User: Which surface of the target, a DUF2218 domain-containing protein from Microbacteriaceae, does this nanobody cover?

Target: MLALTATVRPTDSSLPLVLLRERLHRFEHVPVAPNRTMVLIQGVGRVLVRDEVTTLRLDAVARYEDMLDTIRAVITKEVAGSVLPESRDGLTLTWERPHTVPVELR

Starting nanobody: QVQLQESGGGLVQAGGSLRLSCAASGSISDVYNMTWYRQAPGKQREWVATMLPSGRKNYASSVEGRFTLSRDNAKNTVYLQMNSLKPEDTAVYYCNLLTSSGDYWGQGTQVTVSS

In silico complex, binder last:
Amino acid sequence: MLALTATVRPTDSSLPLVLLRERLHRFEHVPVAPNRTMVLIQGVGRVLVRDEVTTLRLDAVARYEDMLDTIRAVITKEVAGSVLPESRDGLTLTWERPHTVPVELR
Amino acid sequence: QVQLQESGGGLVQAGGSLRLSCAASGSISDVYNMTWYRQAPGKQREWVATMLPSGRKNYASSVEGRFTLSRDNAKNTVYLQMNSLKPEDTAVYYCNLLTSSGDYWGQGTQVTVSS
């Protein structure tokens, strides 16, 4: 199991973060806790979306690197698509390789 | 806007073969993956196989070794070669295209495998 964690924060208002939450719900998904949603990309992997109020944390897992790269590409494009073209409101996206993954992904 | 059309379904005896096609048309954005699902009457939809942009192909354990994905980029078509068919493979087969602009589904093609 390979893992990658995205942290997404607003630069200004929280509107782009709200839009990102809505865009992520276009994928097959199930709530697993009040602020945690499992997004399923069948045949590729899973993403646990943790809503931490002013931050979204996205923990992606997949079996192979090219599958994880696909998830990274998906998240990157969904983040970009959540920012209105002429708005100063944006999102920052940072990635890291976690040492451990949340229990919901094990 | 993308339109998907499945074809190639039909009635076949157990042990036989069919090749399903999923042809895509319209404005195609960046493709994240292409997936086949199937749904038998009274059952939940079941994942069958997925093709990634890298060309990697992943299969459900129930079809591994019997089903093979392939692609014709010139025709914007993905194929599912189904060999050694069993009555349990009887279902409506759907193709799904996940892209940067949306999640697109075909209308399905019926596969019926008689014993």

Advisor: It covers the target's strand and loop residues around Q42, G43 and V44, loop residues F27 and Y64, and a helical stretch from D66 to K77. Numbering is sequential along each chain, with no antibody scheme. Every structure, gain, loss and tie here is computed, not measured.

User: The binder's N58 hydrogen-bonds to target G43's backbone, and its S100 rests against K77. N58->L with S100->Y: keep or toss?

Advisor: Toss; predicted binding worsens sharply, and no reliable pose emerges. Leucine's side chain cannot hydrogen-bond, though the bulky tyrosine could also be responsible.

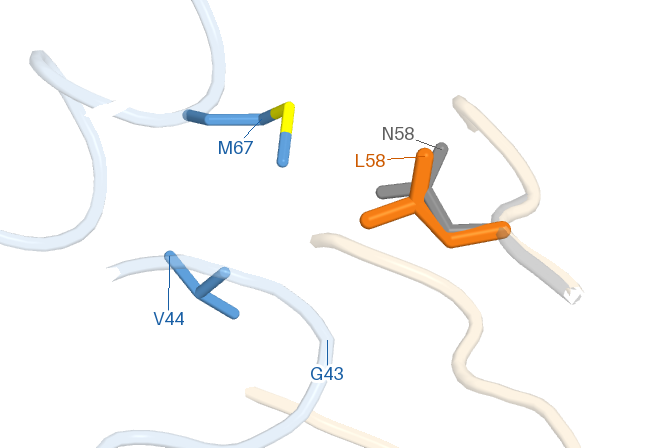
N58->L overlaid on the earlier pose near target G43, V44 and M67, with old side chains gray, new ones orange and target residues blue. In every panel, a dashed line is a polar contact in that particular model; the text follows the consensus of the predictions, so the two can differ.

User: Binder Y32 lies against target V74 and K77; R56 contacts Y64 and M67 and salt-bridges D66. Would I regret ordering Y32->D with R56->S?

Advisor: Probably; predicted binding gets much worse. The pose is uncertain, plausibly because both large side chains give up their packing.

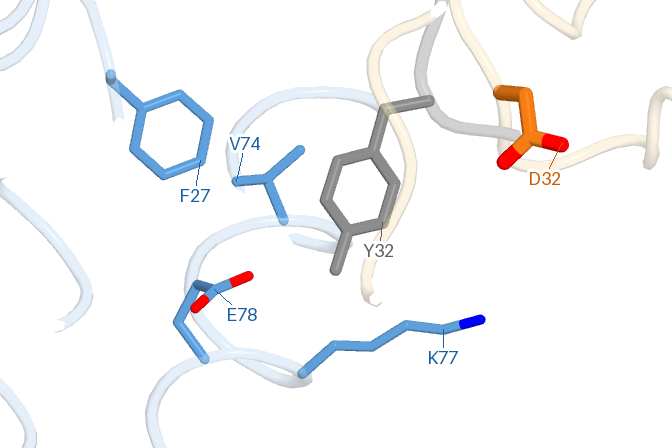
Y32->D overlaid on the earlier pose near target F27, V74, K77 and E78.

User: Binder N33 touches target V44, and L98 touches F27. Would swapping the running best for N33->R with L98->S improve our hit?

Advisor: No, a large predicted setback, without a dependable pose. Serine may leave F27 uncovered, but the edits cannot be separated here.

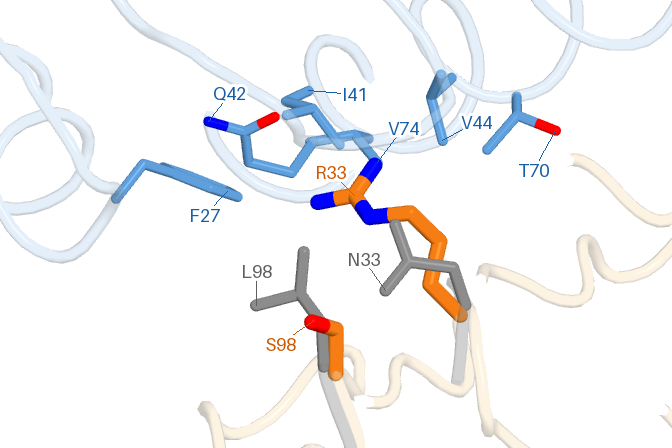
N33->R and L98->S overlaid on the earlier pose near target F27, Q42 and V44.

User: Binder Y32 still meets target V74 and K77, and N33 meets V44. Keep or toss Y32->F with N33->R?

Advisor: Keep; predicted binding improves greatly, making this the running best. F32 adds target A73 to its contacts, and R33 hydrogen-bonds to Q42's backbone. Phenylalanine may suit that greasy helix face, though either edit could drive the gain.

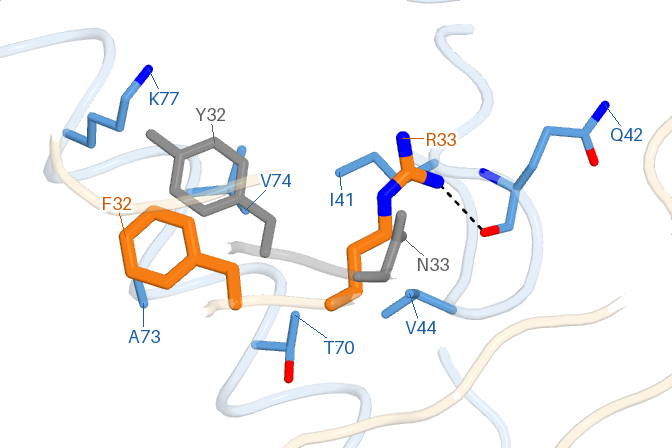
Y32->F and N33->R near target Q42, A73, V74 and K77.

User: Binder F32 covers target A73, V74 and K77; L52 and R56 both meet D66 and M67; S100 grazes K77. Would I regret F32->L, L52->R, R56->P and S100->D together?

Advisor: Probably; modelled binding falls steeply, with no trustworthy pose. Proline forfeits R56's salt bridge to D66, one suspect among several.

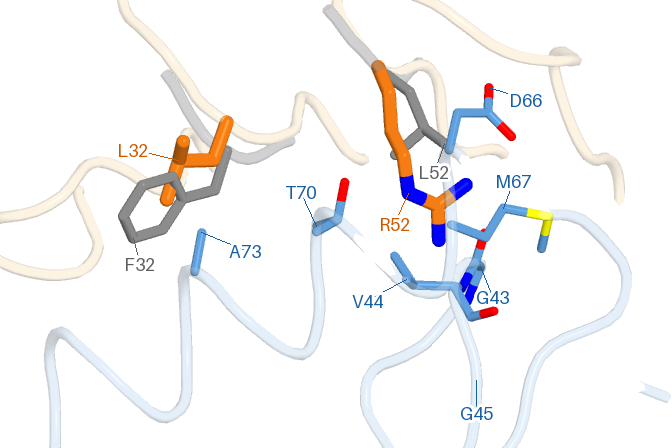
L52->R and F32->L overlaid on the earlier pose near target D66, M67, T70 and A73.

User: Binder F32 sits on the target helix, T35 brushes Q42, N58 bonds to G43, and L98 touches F27. Would F32->S, T35->V, N58->T and L98->D improve on the running best?

Advisor: No, a major setback is predicted, and the pose is unresolved. Losing hydrophobic bulk at both 32 and 98 may be too much.

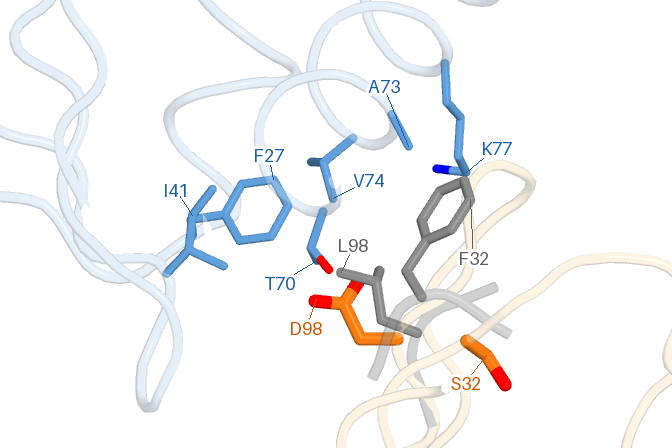
F32->S and L98->D overlaid on the earlier pose near target F27, A73, V74 and K77.

User: Binder L52 rests on target D66 and M67, while S101 skims K77. L52->F with S101->I: keep or toss?

Advisor: Toss; predicted binding worsens. F52 adds target T70, and I101 finds no stable partner. The pose shifts, perhaps to fit the ring: binder F32 trades V74 and K77 for D69, and R33 loses its bond to Q42.

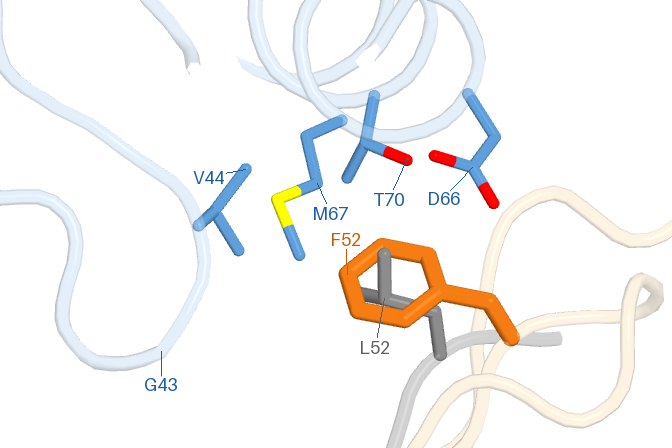
L52->F near target D66, M67 and T70.

User: With binder L52 on target D66 and M67, and S100 just reaching K77, would I regret L52->Y with S100->W?

Advisor: Probably; predicted binding is far weaker and the placement unreliable. These large rings may crowd the interface.

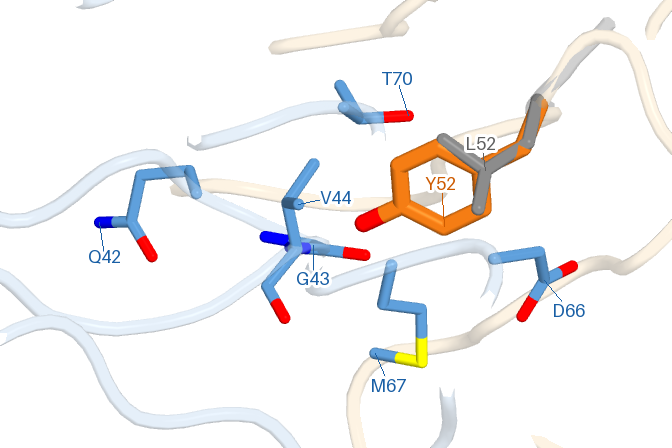
L52->Y overlaid on the earlier pose near target V44, D66, M67 and T70.

User: Binder T50 touches target G43 and hydrogen-bonds to Q42's backbone; T99 grazes K77. Would T50->H with T99->N beat the running best?

Advisor: No, a large computed setback, with no convincing pose. Histidine may be too big where threonine approaches the target backbone.

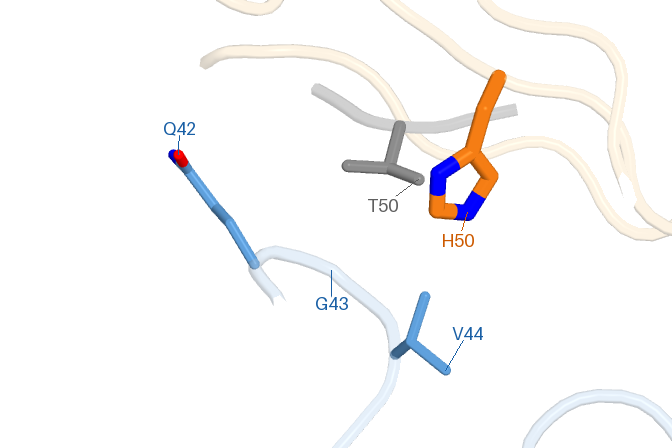
T50->H near target Q42, G43 and V44.

User: Binder R33 bonds to target Q42's backbone, and S101 brushes K77. Keep or toss R33->M with S101->K?

Advisor: Keep; predicted binding improves, so this becomes the running best. M33 nestles against target I41, V44 and T70, while K101 has no lasting contact. Methionine's flexible, nonpolar chain probably suits this patch, although the edits are not tested apart.

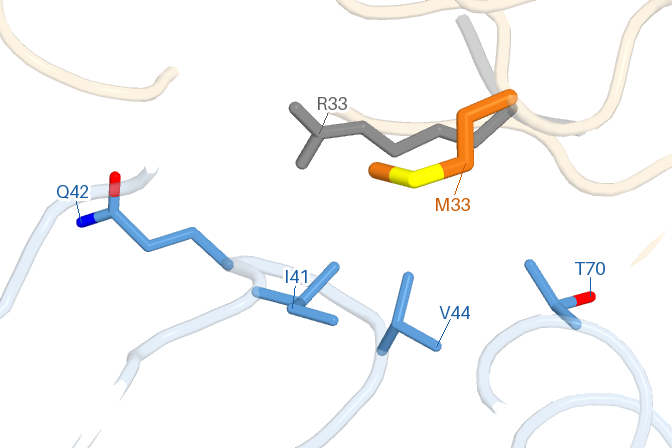
R33->M near target I41, Q42, V44 and T70.

User: Binder L98 now contacts target F27 and V74, and S100 grazes K77. Would I regret L98->D with S100->D?

Advisor: No, predicted binding improves, and both join the running best. D98 salt-bridges target R26 and K77, despite nearby E78, while D100 hardly contacts K77. Binder D103 also pairs with K77, and M33 leaves V44 for F27. Charge pairing likely helps. D98 appeared in an earlier losing design, so its company seems to matter.

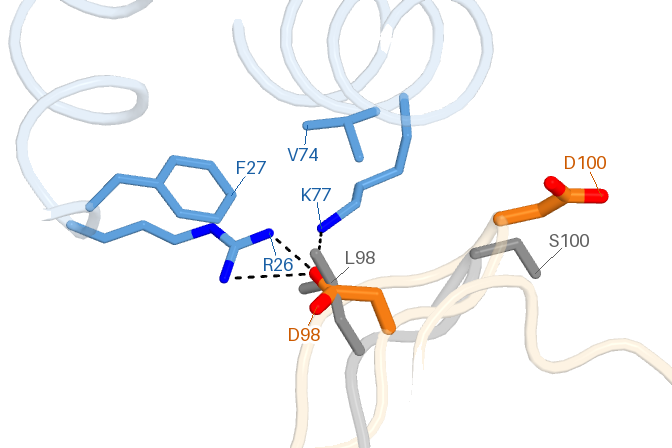
L98->D and S100->D near target R26, F27, V74 and K77.

User: Binder L52 meets target D66, M67 and T70, and N58 bonds to G43. Would L52->S with N58->H improve our hit?

Advisor: No, a severe predicted setback, lacking a credible pose. Serine may leave a gap, and histidine may miss the backbone bond.

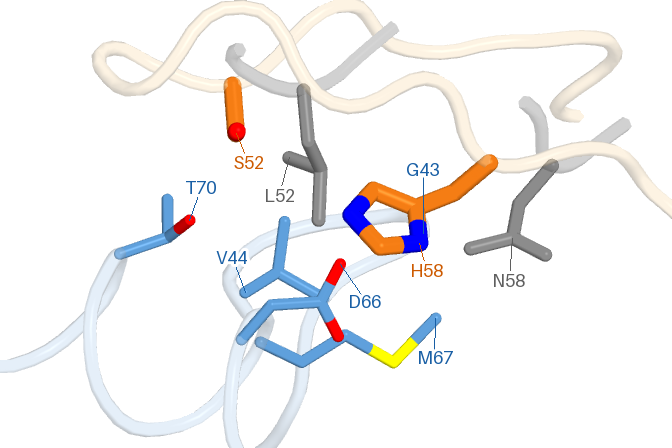
L52->S and N58->H near target G43, D66, M67 and T70.

User: Binder S54 hydrogen-bonds to target D66, as N58 does to G43. S54->P with N58->Q: keep or toss?

Advisor: Toss; modelled binding worsens greatly, and the pose is unclear. Proline lacks serine's hydroxyl and could distort CDR2.

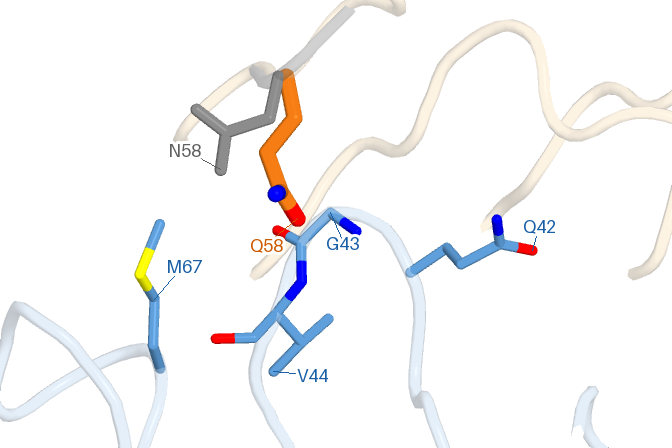
N58->Q overlaid on the earlier pose near target Q42, G43, V44 and M67.

User: Binder N58 holds target G43's backbone, and T99 skims K77. Would I regret N58->Q with T99->D?

Advisor: Not really; predicted binding is about unchanged, and the running best stays. Q58 touches target G43 and M67 without the hydrogen bond. The backbones of binder D99 and G102 bond to K77, perhaps offsetting losses that include D103's salt bridge. This casts suspicion on proline in the previous design.

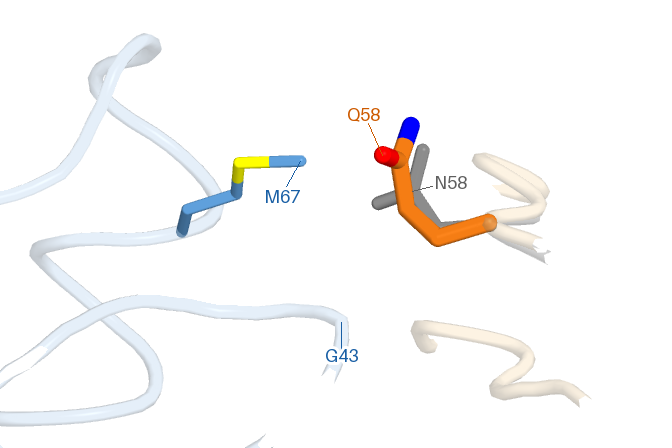
N58->Q near target G43 and M67.

User: Binder N58 bonds to target G43, and N96 brushes R26. Would swapping in N58->I with N96->Q be an improvement?

Advisor: No, a large predicted setback. I58 contacts target G43 and M67, and Q96 still only brushes R26. The bond to G43 goes, as do those from binder W47 and T50 to Q42's backbone, suggesting packing cannot replace that network.

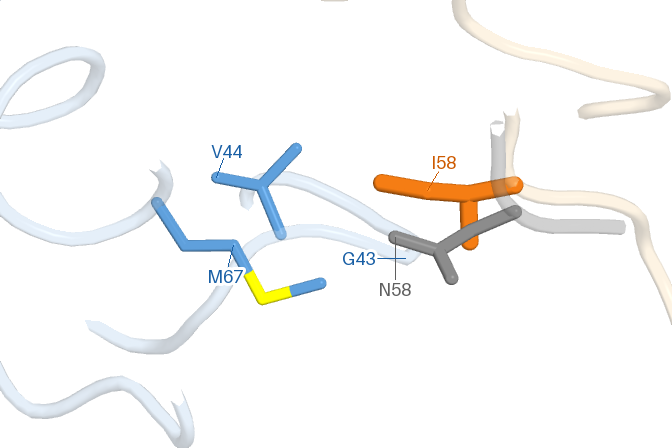
N58->I near target G43, V44 and M67.

User: Binder R56 lies along target Y64 and M67 and salt-bridges D66; D98 pairs with R26 and K77. Keep or toss R56->K with D98->Q?

Advisor: Toss; predicted binding drops sharply, with no settled pose. Glutamine gives up the charge, and lysine lacks arginine's flat, hydrogen-bonding tip; either could matter.

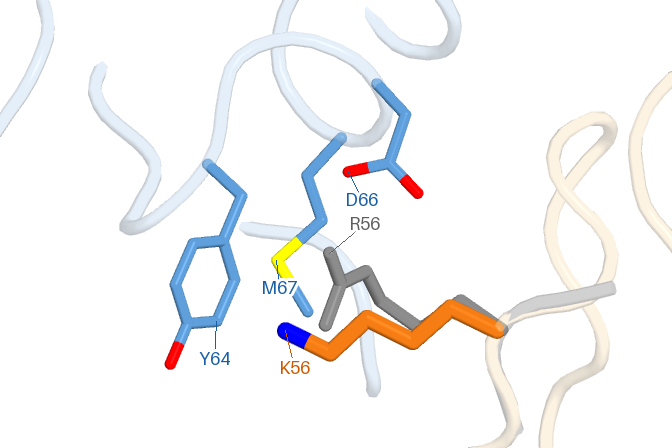
R56->K overlaid on the earlier pose near target Y64, D66 and M67.

User: Binder F32 covers target A73, V74 and K77, D100 grazes K77, and D30 and K57 have no steady partners. Would I regret D30->R, F32->L, K57->T and D100->S?

Advisor: No, predicted binding improves, giving a new running best. L32 retains the same partners, R30 grazes target A73, S100 grazes K77, and T57 stays uninvolved. These contacts do not explain the gain, but position 32 apparently needs no ring.

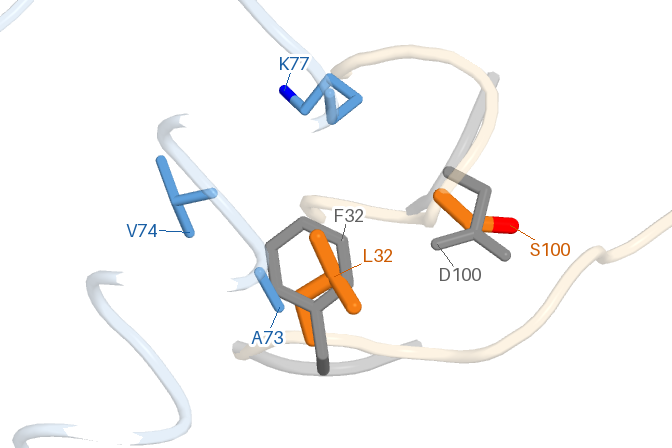
F32->L and D100->S near target A73, V74 and K77.

User: Binder L32 touches target A73, V74 and K77; L52 touches D66, M67 and T70. Would L32->V with L52->Y improve on the running best?

Advisor: No, a large predicted setback. V32 keeps only target A73. Y52 bonds to the backbones of G43 and V44 but leaves D66, and binder S54 stops packing there too. Valine seems too short, and tyrosine may redirect CDR2.

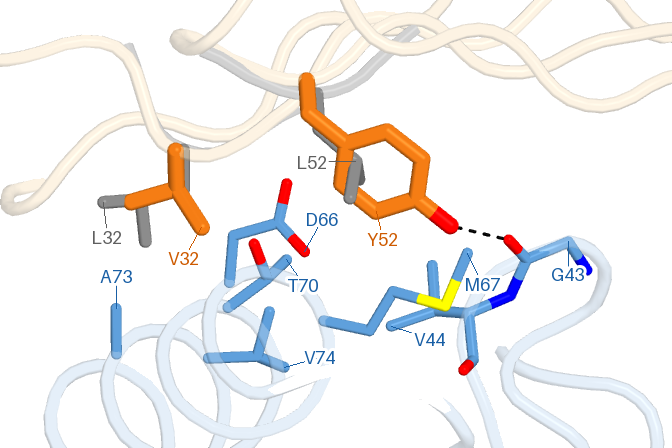
L52->Y and L32->V near target G43, V44, M67, T70 and A73.

User: Which design is best overall?

Advisor: The one carrying D30->R, Y32->L, N33->M, K57->T, L98->D and S101->K. Its modelled interface is confident, and its predicted binding far exceeds the start's.

Final nanobody: QVQLQESGGGLVQAGGSLRLSCAASGSISRVLMMTWYRQAPGKQREWVATMLPSGRTNYASSVEGRFTLSRDNAKNTVYLQMNSLKPEDTAVYYCNLDTSKGDYWGQGTQVTVSS

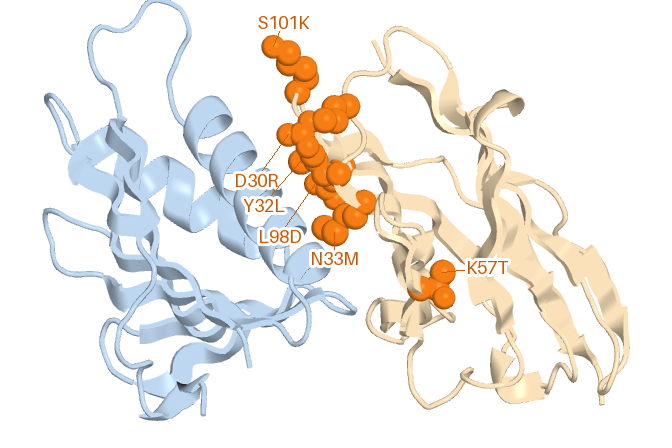
The whole final complex, with the target pale blue, the binder pale orange and side chains that differ from the start as orange spheres.

User: What does this target want from a binder?

Advisor: The predictions favor nonpolar side chains in CDR1: leucine or phenylalanine at binder position 32 for target A73, V74 and K77, and methionine at 33 for F27, I41 and T70. Alongside those, they favor acidic binder D98 and D103 facing target R26 and K77.

They also favor retaining binder W47 against target Q42 and G43, T50 and N58 for hydrogen bonds to that backbone, L52 against M67 and T70, and S54 and R56 around D66. Glutamine at 58 can be tolerated.

They discourage short side chains at 32, rings at 52, nonpolar replacements at 58 and prolines at 54 or 56. Since every design combines edits, these single-position preferences remain inferences.